# Substitutions in a minibinder against the arginine repressor

The target is the arginine repressor from Bacillota: MKKEKRLDLILTAIQENNFNKKQQIVDYMMRHFGVYYSLTTISRDLQELDVYKIPVENNKYIYKKMNKNKQLDARKHLEAYRDEILKITIIKNYVLIKTSPGFAQSIGYYIDQLQIKEIIGTIGGNDALMVLTASSEMAQYVYYQLFHTAVETQN

The starting design is a 70-residue minibinder: NRLTPDEVRAIAPANVAEMERAGLQLTGGSEVEVDGDDVVFDYFYDPKEDKERVFTFNQNTGEFKPLPIN

This is the structural model for those sequences.
């Protein structure tokens, strides 16, 4: 099977089902298309398709393809995750973001999609995300950029 | 950790009054820990420039200064 057709079938499967484990995708492809995939092949394909686990309810995730207009959508998604951000502290040149269990990688993904140039990089675990900047002043600027909505003009 | 304008004013009334005399309009704030200190970001609208001006107030040291925004 050609790679392009394989990717199209996987994407179709994910869009029609609420999978939260890679083995579920492997099993679905075998049952519905008669095609065997290894977990390694599925993992590579999901990365190429920009498919990530995304929260849909408290403590529940599904695999979903990200929108191509990622910068505009990233701001909306970051706002939707606001209740899962438990604490933000600034330590030297880092912004430390403590999250509900399982949300750090998703929040980090959307932060990266904003393409804020003052962010050197992010490292996420299960419930904590570190945002690296060049200085304490840049960390404070990045905090402002990430978590403050623009001031409304006076009406 | 968002703060209302009244909460920001209660924290740093003299600094807010000075900015208001300069023509800025307090719109709110945000409280965040910075290197162990309690820091308040004060958000002002500047009607002359039609833009936001942001200051930080360190509640532990009393320092009040503009955020370095390009």
């Amino acid at each position: 099977m050609k790679k392009e057709k394989r990717l199209d079938l996987i994407l179709t499967a994910i869009q029609e089902n609420n999978f939260n484990k890679k083995q579920q995708i492997v099993d679905y492809m075998m049952r519905h298309f008669g095609v065997y995939y290894s977990l390694t092949t599925i993992s590579r394909d999901l990365q190429e398709l920009d498919v990530y686990k995304i929260p849909v309810e408290n403590n529940k995730y599904i695999y979903k393809k990200m929108n191509k207009n990622k910068q505009l959508d990233a701001r909306k998604h970051l706002e939707a995750y606001r209740d899962e951000i438990l604490k933000i502290t600034i330590i030297k040149n880092y912004v430390l973001i403590k999250t509900s269990p399982g949300f750090a990688q998703s929040i980090g993904y959307y932060i990266d999609q904003l393409q804020i140039k003052e962010i050197i990089g992010t490292i996420g675990g299960n419930d904590a995300l570190m945002v690296l900047t060049a200085s304490s002043e840049m960390a404070q600027y990045v905090y402002y950029q990430l978590f403050h909505t623009a001031v409304e003009t006076q009406n | 950790n968002r703060l209302t304008p009244d909460e920001v004013r209660a924290i740093a009334p003299a600094n807010v009054a000075e900015m208001e005399r300069a023509g800025l309009q307090l719109t709110g704030g945000s409280e965040v820990e910075v290197d162990g200190d309690d820091v308040v970001f004060d958000y002002f609208y500047d009607p002359k420039e039609d833009k936001e001006r942001v200051f930080t107030f360190n509640q532990n040291t009393g320092e009040f200064k503009p955020l370095p925004i390009n």

The site has two parts. A target strand, K87 to I91, offers an edge that pairs with the binder's second strand through backbone hydrogen bonds at target I90. Beside it, a target helix presents E137, Q140, Y141, Y143 and Y144 to the binder's sheet and C-terminal loop, with target H148 just beyond.

All structures here, and all judgments of whether binding rises or falls, are computed rather than measured. Each design is made from, and compared with, the best one so far, called the template.

## 1. R2E+F41R+T56S

The predicted effect of R2E+F41R+T56S on binding is strongly detrimental. In the template, binder F41 rests against target Q140, Y143 and Y144, R2 hydrogen-bonds to the backbone of target F147, and T56 grazes target Q140. The variant cannot be placed reliably on the target. Putting a charge where a phenyl ring meets two tyrosines is a plausible cause, but the substitutions cannot be separated.

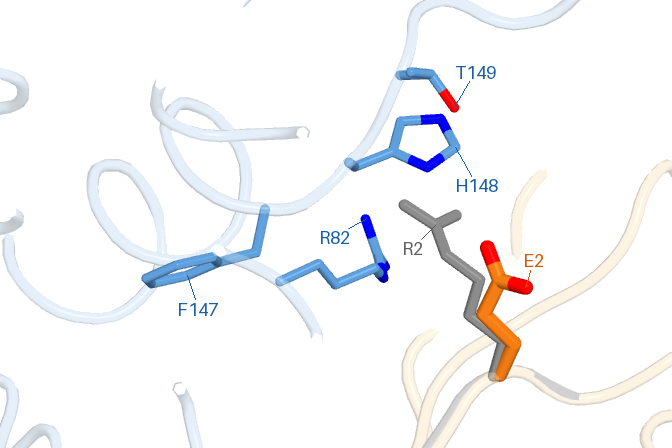
R2E, overlaid on the template's pose, with the old side chain gray, the new one orange, and target R82, F147, H148 and T149 blue. Throughout, dashed lines are the polar contacts of just the one model drawn; the text counts only contacts that most of the models share.

## 2. F41Y+N70Q

The F41Y+N70Q variant's affinity is estimated to be higher than the template's. Binder Y41 keeps the ring contacts with target Q140, Y143 and Y144 and adds a hydrogen bond to the Q140 backbone. Binder Q70 only brushes target Y141, where N70 had no lasting contact. Elsewhere, binder V34 now reaches target Q140, and binder I69 target M138. The new hydroxyl is the likelier contributor, though it is not tested alone. This design becomes the template.

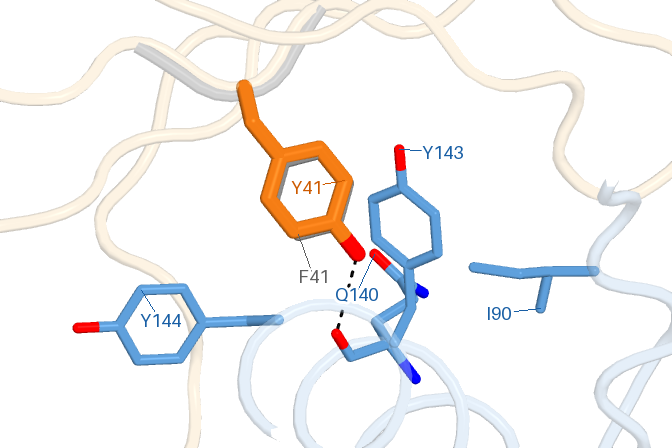
F41Y among target I90, Q140, Y143 and Y144, with the old binder overlaid on the new pose.

## 3. R2Y+K51Y

Once R2Y+K51Y is introduced, the modelled interaction weakens sharply. In the template, binder R2 only skims target F147, and K51 has no persistent partner. The variant has no trustworthy bound structure, and such sparse contacts do not explain the loss.

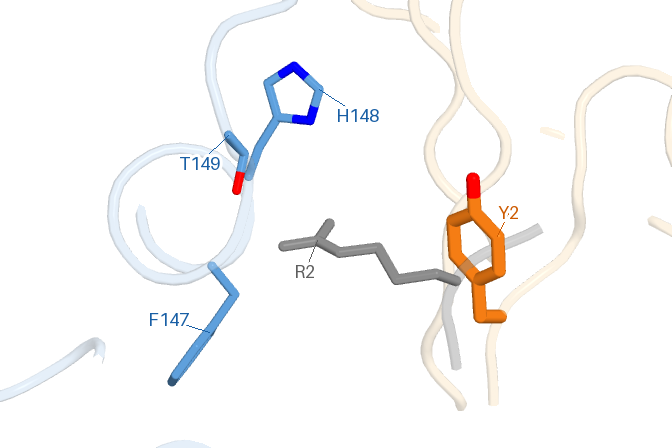
R2Y, overlaid on the template's pose, near target F147, H148 and T149.

## 4. Y41G+Y45L+E49D

For Y41G+Y45L+E49D, the prediction is greatly reduced binding. Binder Y45 hardly meets target E152 and E49 makes no regular contact, but Y41 lies against target Q140, Y143 and Y144. Glycine removes both its ring and its hydrogen bond, and also tends to destabilize strands. That is probably why no convincing complex emerges, although the other substitutions may contribute.

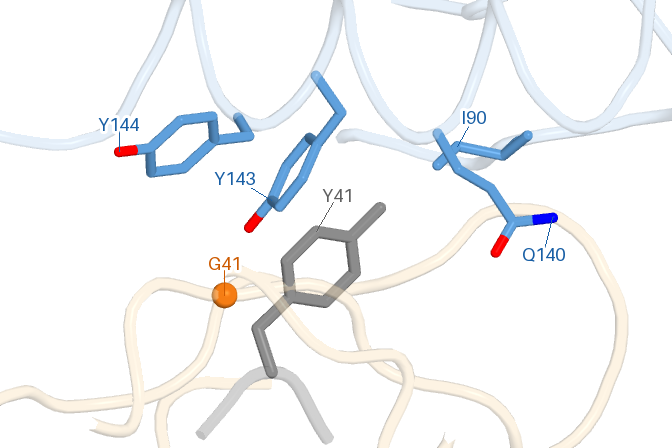
Y41G, overlaid on the template's pose, with target I90, Q140, Y143 and Y144.

## 5. D35A

D35A is expected to render the binder far less potent than the template. Binder D35, in the loop after the second strand, pairs its backbone with target I90 and also hydrogen-bonds to the backbone of target K92. Alanine keeps the pairing but loses the K92 bond, and binder V34 parts from target Q140. New links from binder R2 to target T149 and binder E33 to target K87 do not compensate. The aspartate appears to fasten this end of the paired strands.

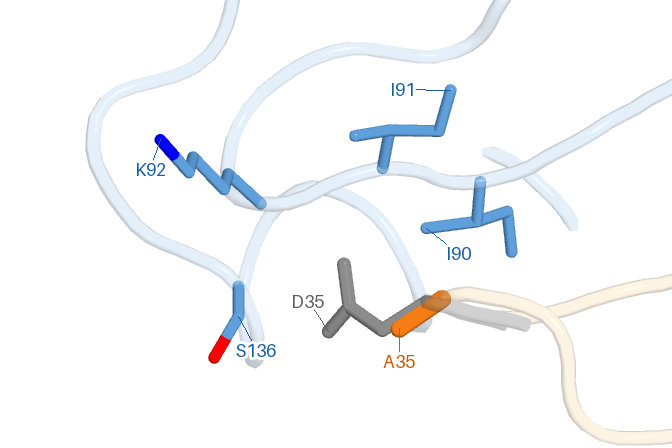
D35A beside target I90, I91, K92 and S136.

## 6. E49G+E52A+P68R

E49G+E52A+P68R yields a binder predicted to grip the target much less firmly. Binder E52, on the fourth strand, hydrogen-bonds to target Y144 and H148, while P68 leans on target E137 and E49 has no stable partner. Alanine cannot make those bonds, and arginine gives up proline's rigidity. Either loss could matter, but the variant's placement is too uncertain to say.

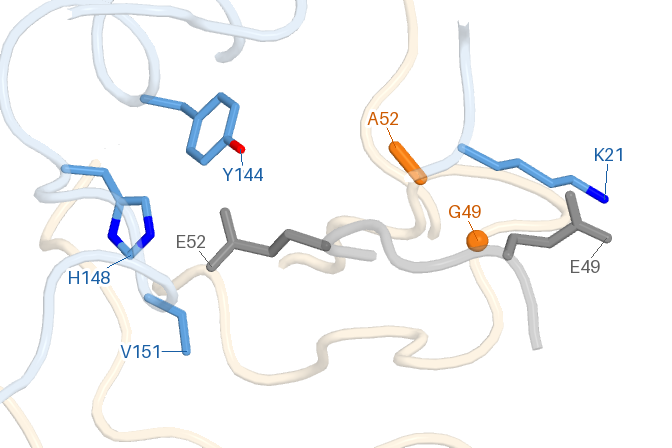
E52A and E49G, overlaid on the template's pose, with target K21, Y144, H148 and V151.

## 7. V32I+Y43E+L67D

The computed effect of V32I+Y43E+L67D is highly unfavorable. In the template, binder V32 contacts target I88, I90 and Y143; binder Y43 contacts target Y144 and H148; and binder L67 covers target Q140, Y141 and Y144. No dependable binding mode is found for the variant. Carboxylates are costly to strip of water and probably suit this aromatic surface poorly. The effect of V32I itself is unknown.

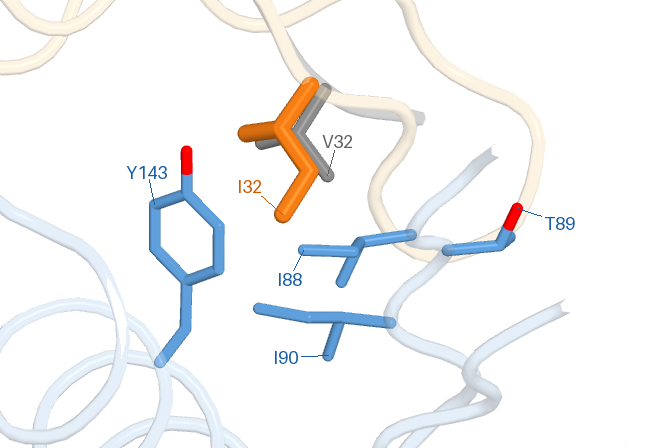
V32I with target I88, T89, I90 and Y143.

## 8. R2K+Y43H

The affinity of R2K+Y43H is estimated to be far below the template's. Binder position 2 exchanges a glancing contact with target F147 for equally faint ones with R82 and T149. Binder H43 still meets target Y144 and H148, but binder E52 loses its hydrogen bond to H148. The larger tyrosine may help organize this corner, though R2K could share the responsibility.

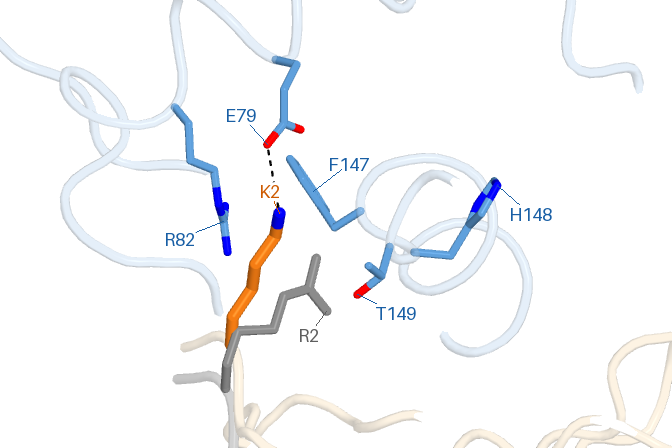
R2K near target E79, R82, F147, H148 and T149.

## 9. D50P+L67M+Q70D

With D50P+L67M+Q70D in place, the predicted interaction weakens greatly. In the template, binder D50 has no consistent contact, L67 sits against target Q140, Y141 and Y144, and Q70 just reaches Y141. The variant's contacts cannot be assigned with confidence. Proline, lacking a backbone NH, could distort the fourth strand, and flexible methionine may fit the target helix less well than leucine.

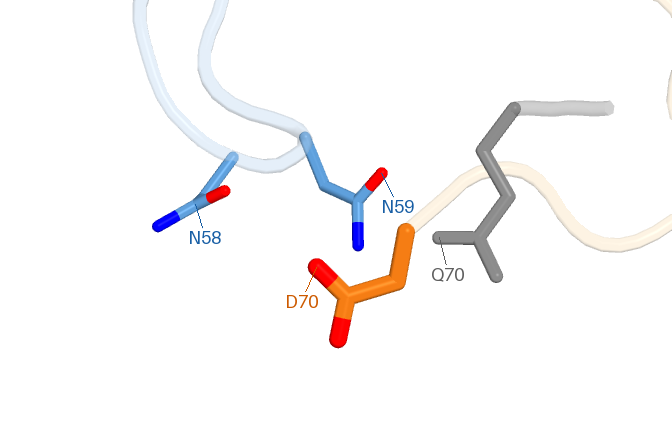
Q70D, overlaid on the template's pose, with target N58 and N59.

## 10. V34I

For V34I, the prediction is enhanced binding. This residue, on the binder's second strand, touches target I90 and Q140 both before and after. Isoleucine keeps the β-branching that suits a strand and adds one carbon, which probably fills the space between the target's strand and helix more completely. A fit can therefore improve without new partners. This design becomes the template.

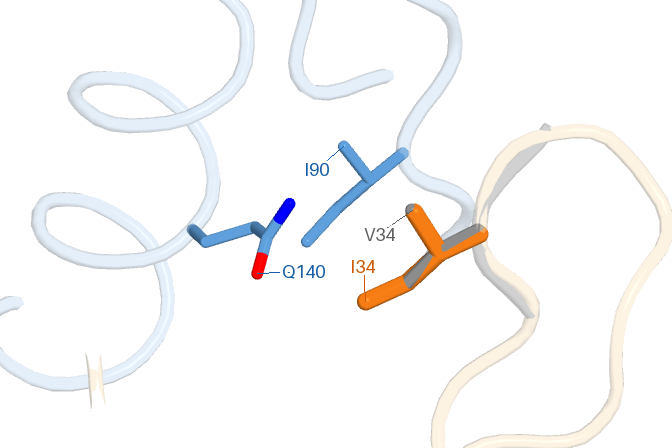
V34I against target I90 and Q140.

## 11. V32A

V32A is predicted to make the binder much less potent. Binder V32 spans target I88, I90 and Y143, whereas alanine reaches only Y143. Binder R2 gains a salt bridge to target E79 and a contact with R82, but these are not enough. Shortening the side chain likely leaves a hydrophobic gap beside the paired strands.

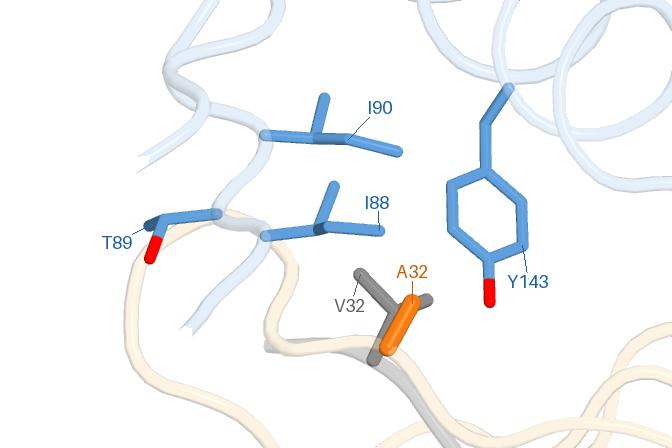
V32A with target I88, T89, I90 and Y143.

## 12. I34V+Y41F

I34V+Y41F gives a binder modelled to hold the target less firmly. Both positions revert to their starting residues. Binder V34 keeps target I90 but loses Q140, while binder F41 lies against target Q140, Y143 and Y144 without the backbone hydrogen bond. Design 10 already favors isoleucine over valine, so the hydroxyl's own share remains unresolved.

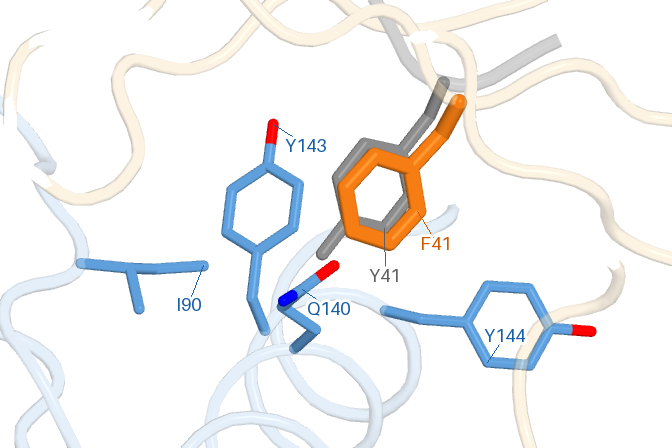
Y41F among target I90, Q140, Y143 and Y144.

## 13. V54M+P68S

The predicted effect of V54M+P68S is severely detrimental. Binder M54 touches target Y144 as valine did, but S68 retains little of proline's contact with target E137. New contacts from binder R2 to target E79 and binder T27 to target V151 do not offset the change. A looser C-terminal loop, an awkward fit for the longer methionine, or both could be responsible.

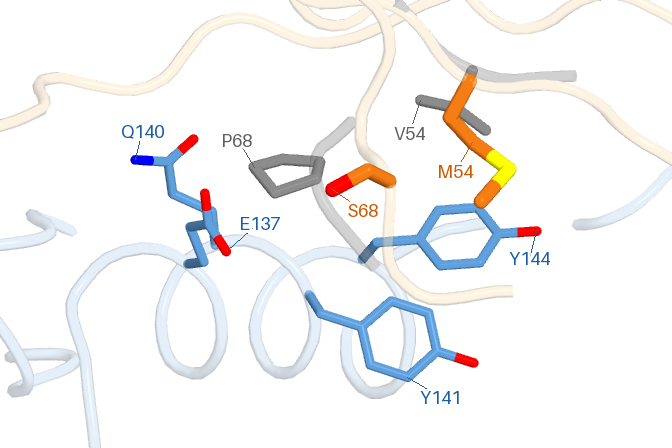
V54M and P68S with target E137, Q140, Y141 and Y144.

## 14. L67F

The L67F variant's estimated affinity is lower than the template's. Phenylalanine meets the same target residues as leucine, Q140, Y141 and Y144, but its neighbors' contacts change. Binder P68 loses target E137, and binder I69 trades target Y141 for Y144. The bulkier ring seems to displace the loop, at a cost that binder R2's new contacts with target E79 and R82 do not repay.

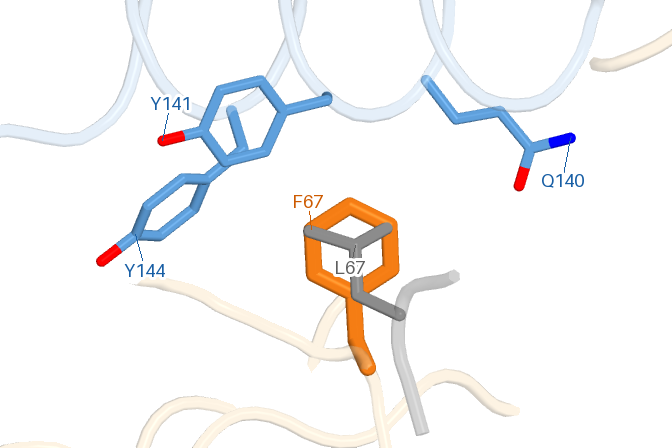
L67F against target Q140, Y141 and Y144.

## 15. E52D+L67K

Once E52D+L67K is introduced, the computed interaction becomes far weaker. No well-defined complex is obtained, so only the template's contacts offer clues. Aspartate keeps the charge of binder E52 but may be too short to bond with target Y144 and H148. Lysine brings a charge to where binder L67 shields target Y141 and Y144. Either could account for the loss.

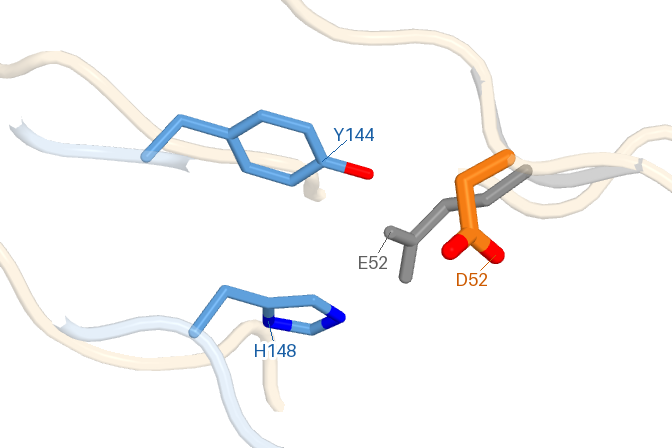
E52D, overlaid on the template's pose, with target Y144 and H148.

## 16. N15P+E31S+D42I

N15P+E31S+D42I is expected to render the binder more potent than the template. Binder positions 15 and 42 have no sustained target contact before or after, and position 31 keeps its backbone hydrogen bond to target Y143. Elsewhere, binder R2 gains a salt bridge to target E79, and binder S30 settles against target Y143. Contacts at the substituted positions do not explain the gain. An effect on the fold is possible, since isoleucine suits a strand better than aspartate does. All three substitutions are kept.

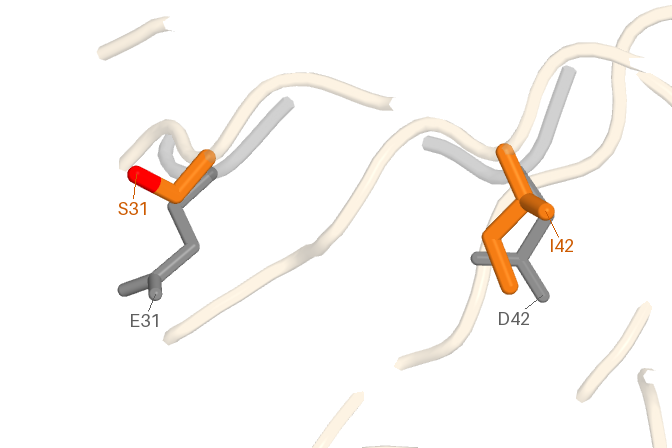
E31S and D42I, with no target residue close enough to be drawn.

## What this target favors

Design 16 is the best overall, with predicted binding far better than the start's. It carries N15P+E31S+V34I+F41Y+D42I+N70Q.

Its sequence is: NRLTPDEVRAIAPAPVAEMERAGLQLTGGSSVEIDGDDVVYIYFYDPKEDKERVFTFNQNTGEFKPLPIQ

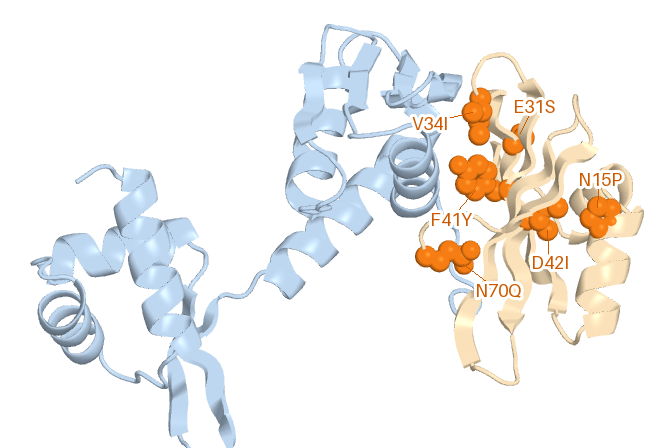
The final complex, with the target pale blue, the binder pale orange, and side chains that differ from the start as orange spheres.

Along the target strand, the predictions favor backbone pairing of binder E33 and D35 with target I90, supported by branched hydrophobic side chains. Single substitutions give the clearest evidence: valine outperforms alanine at binder position 32, isoleucine outperforms valine at 34, and aspartate, which bonds to the target K92 backbone, outperforms alanine at 35.

Along the target helix, they favor leucine over phenylalanine at binder position 67. They also favor tyrosines at binder positions 41 and 43, a glutamate at 52 that reaches target Y144 and H148, a compact valine at 54, and proline at 68 against target E137. These preferences come from combined substitutions and are less certain individually.

The predictions argue against trimming the anchoring side chains to alanine or glycine, crowding the C-terminal loop, or placing charges at binder positions 41, 43 and 67, which face the target's tyrosines. A new peripheral salt bridge is a poor guide on its own: the one from binder R2 to target E79 appears in both better and worse designs.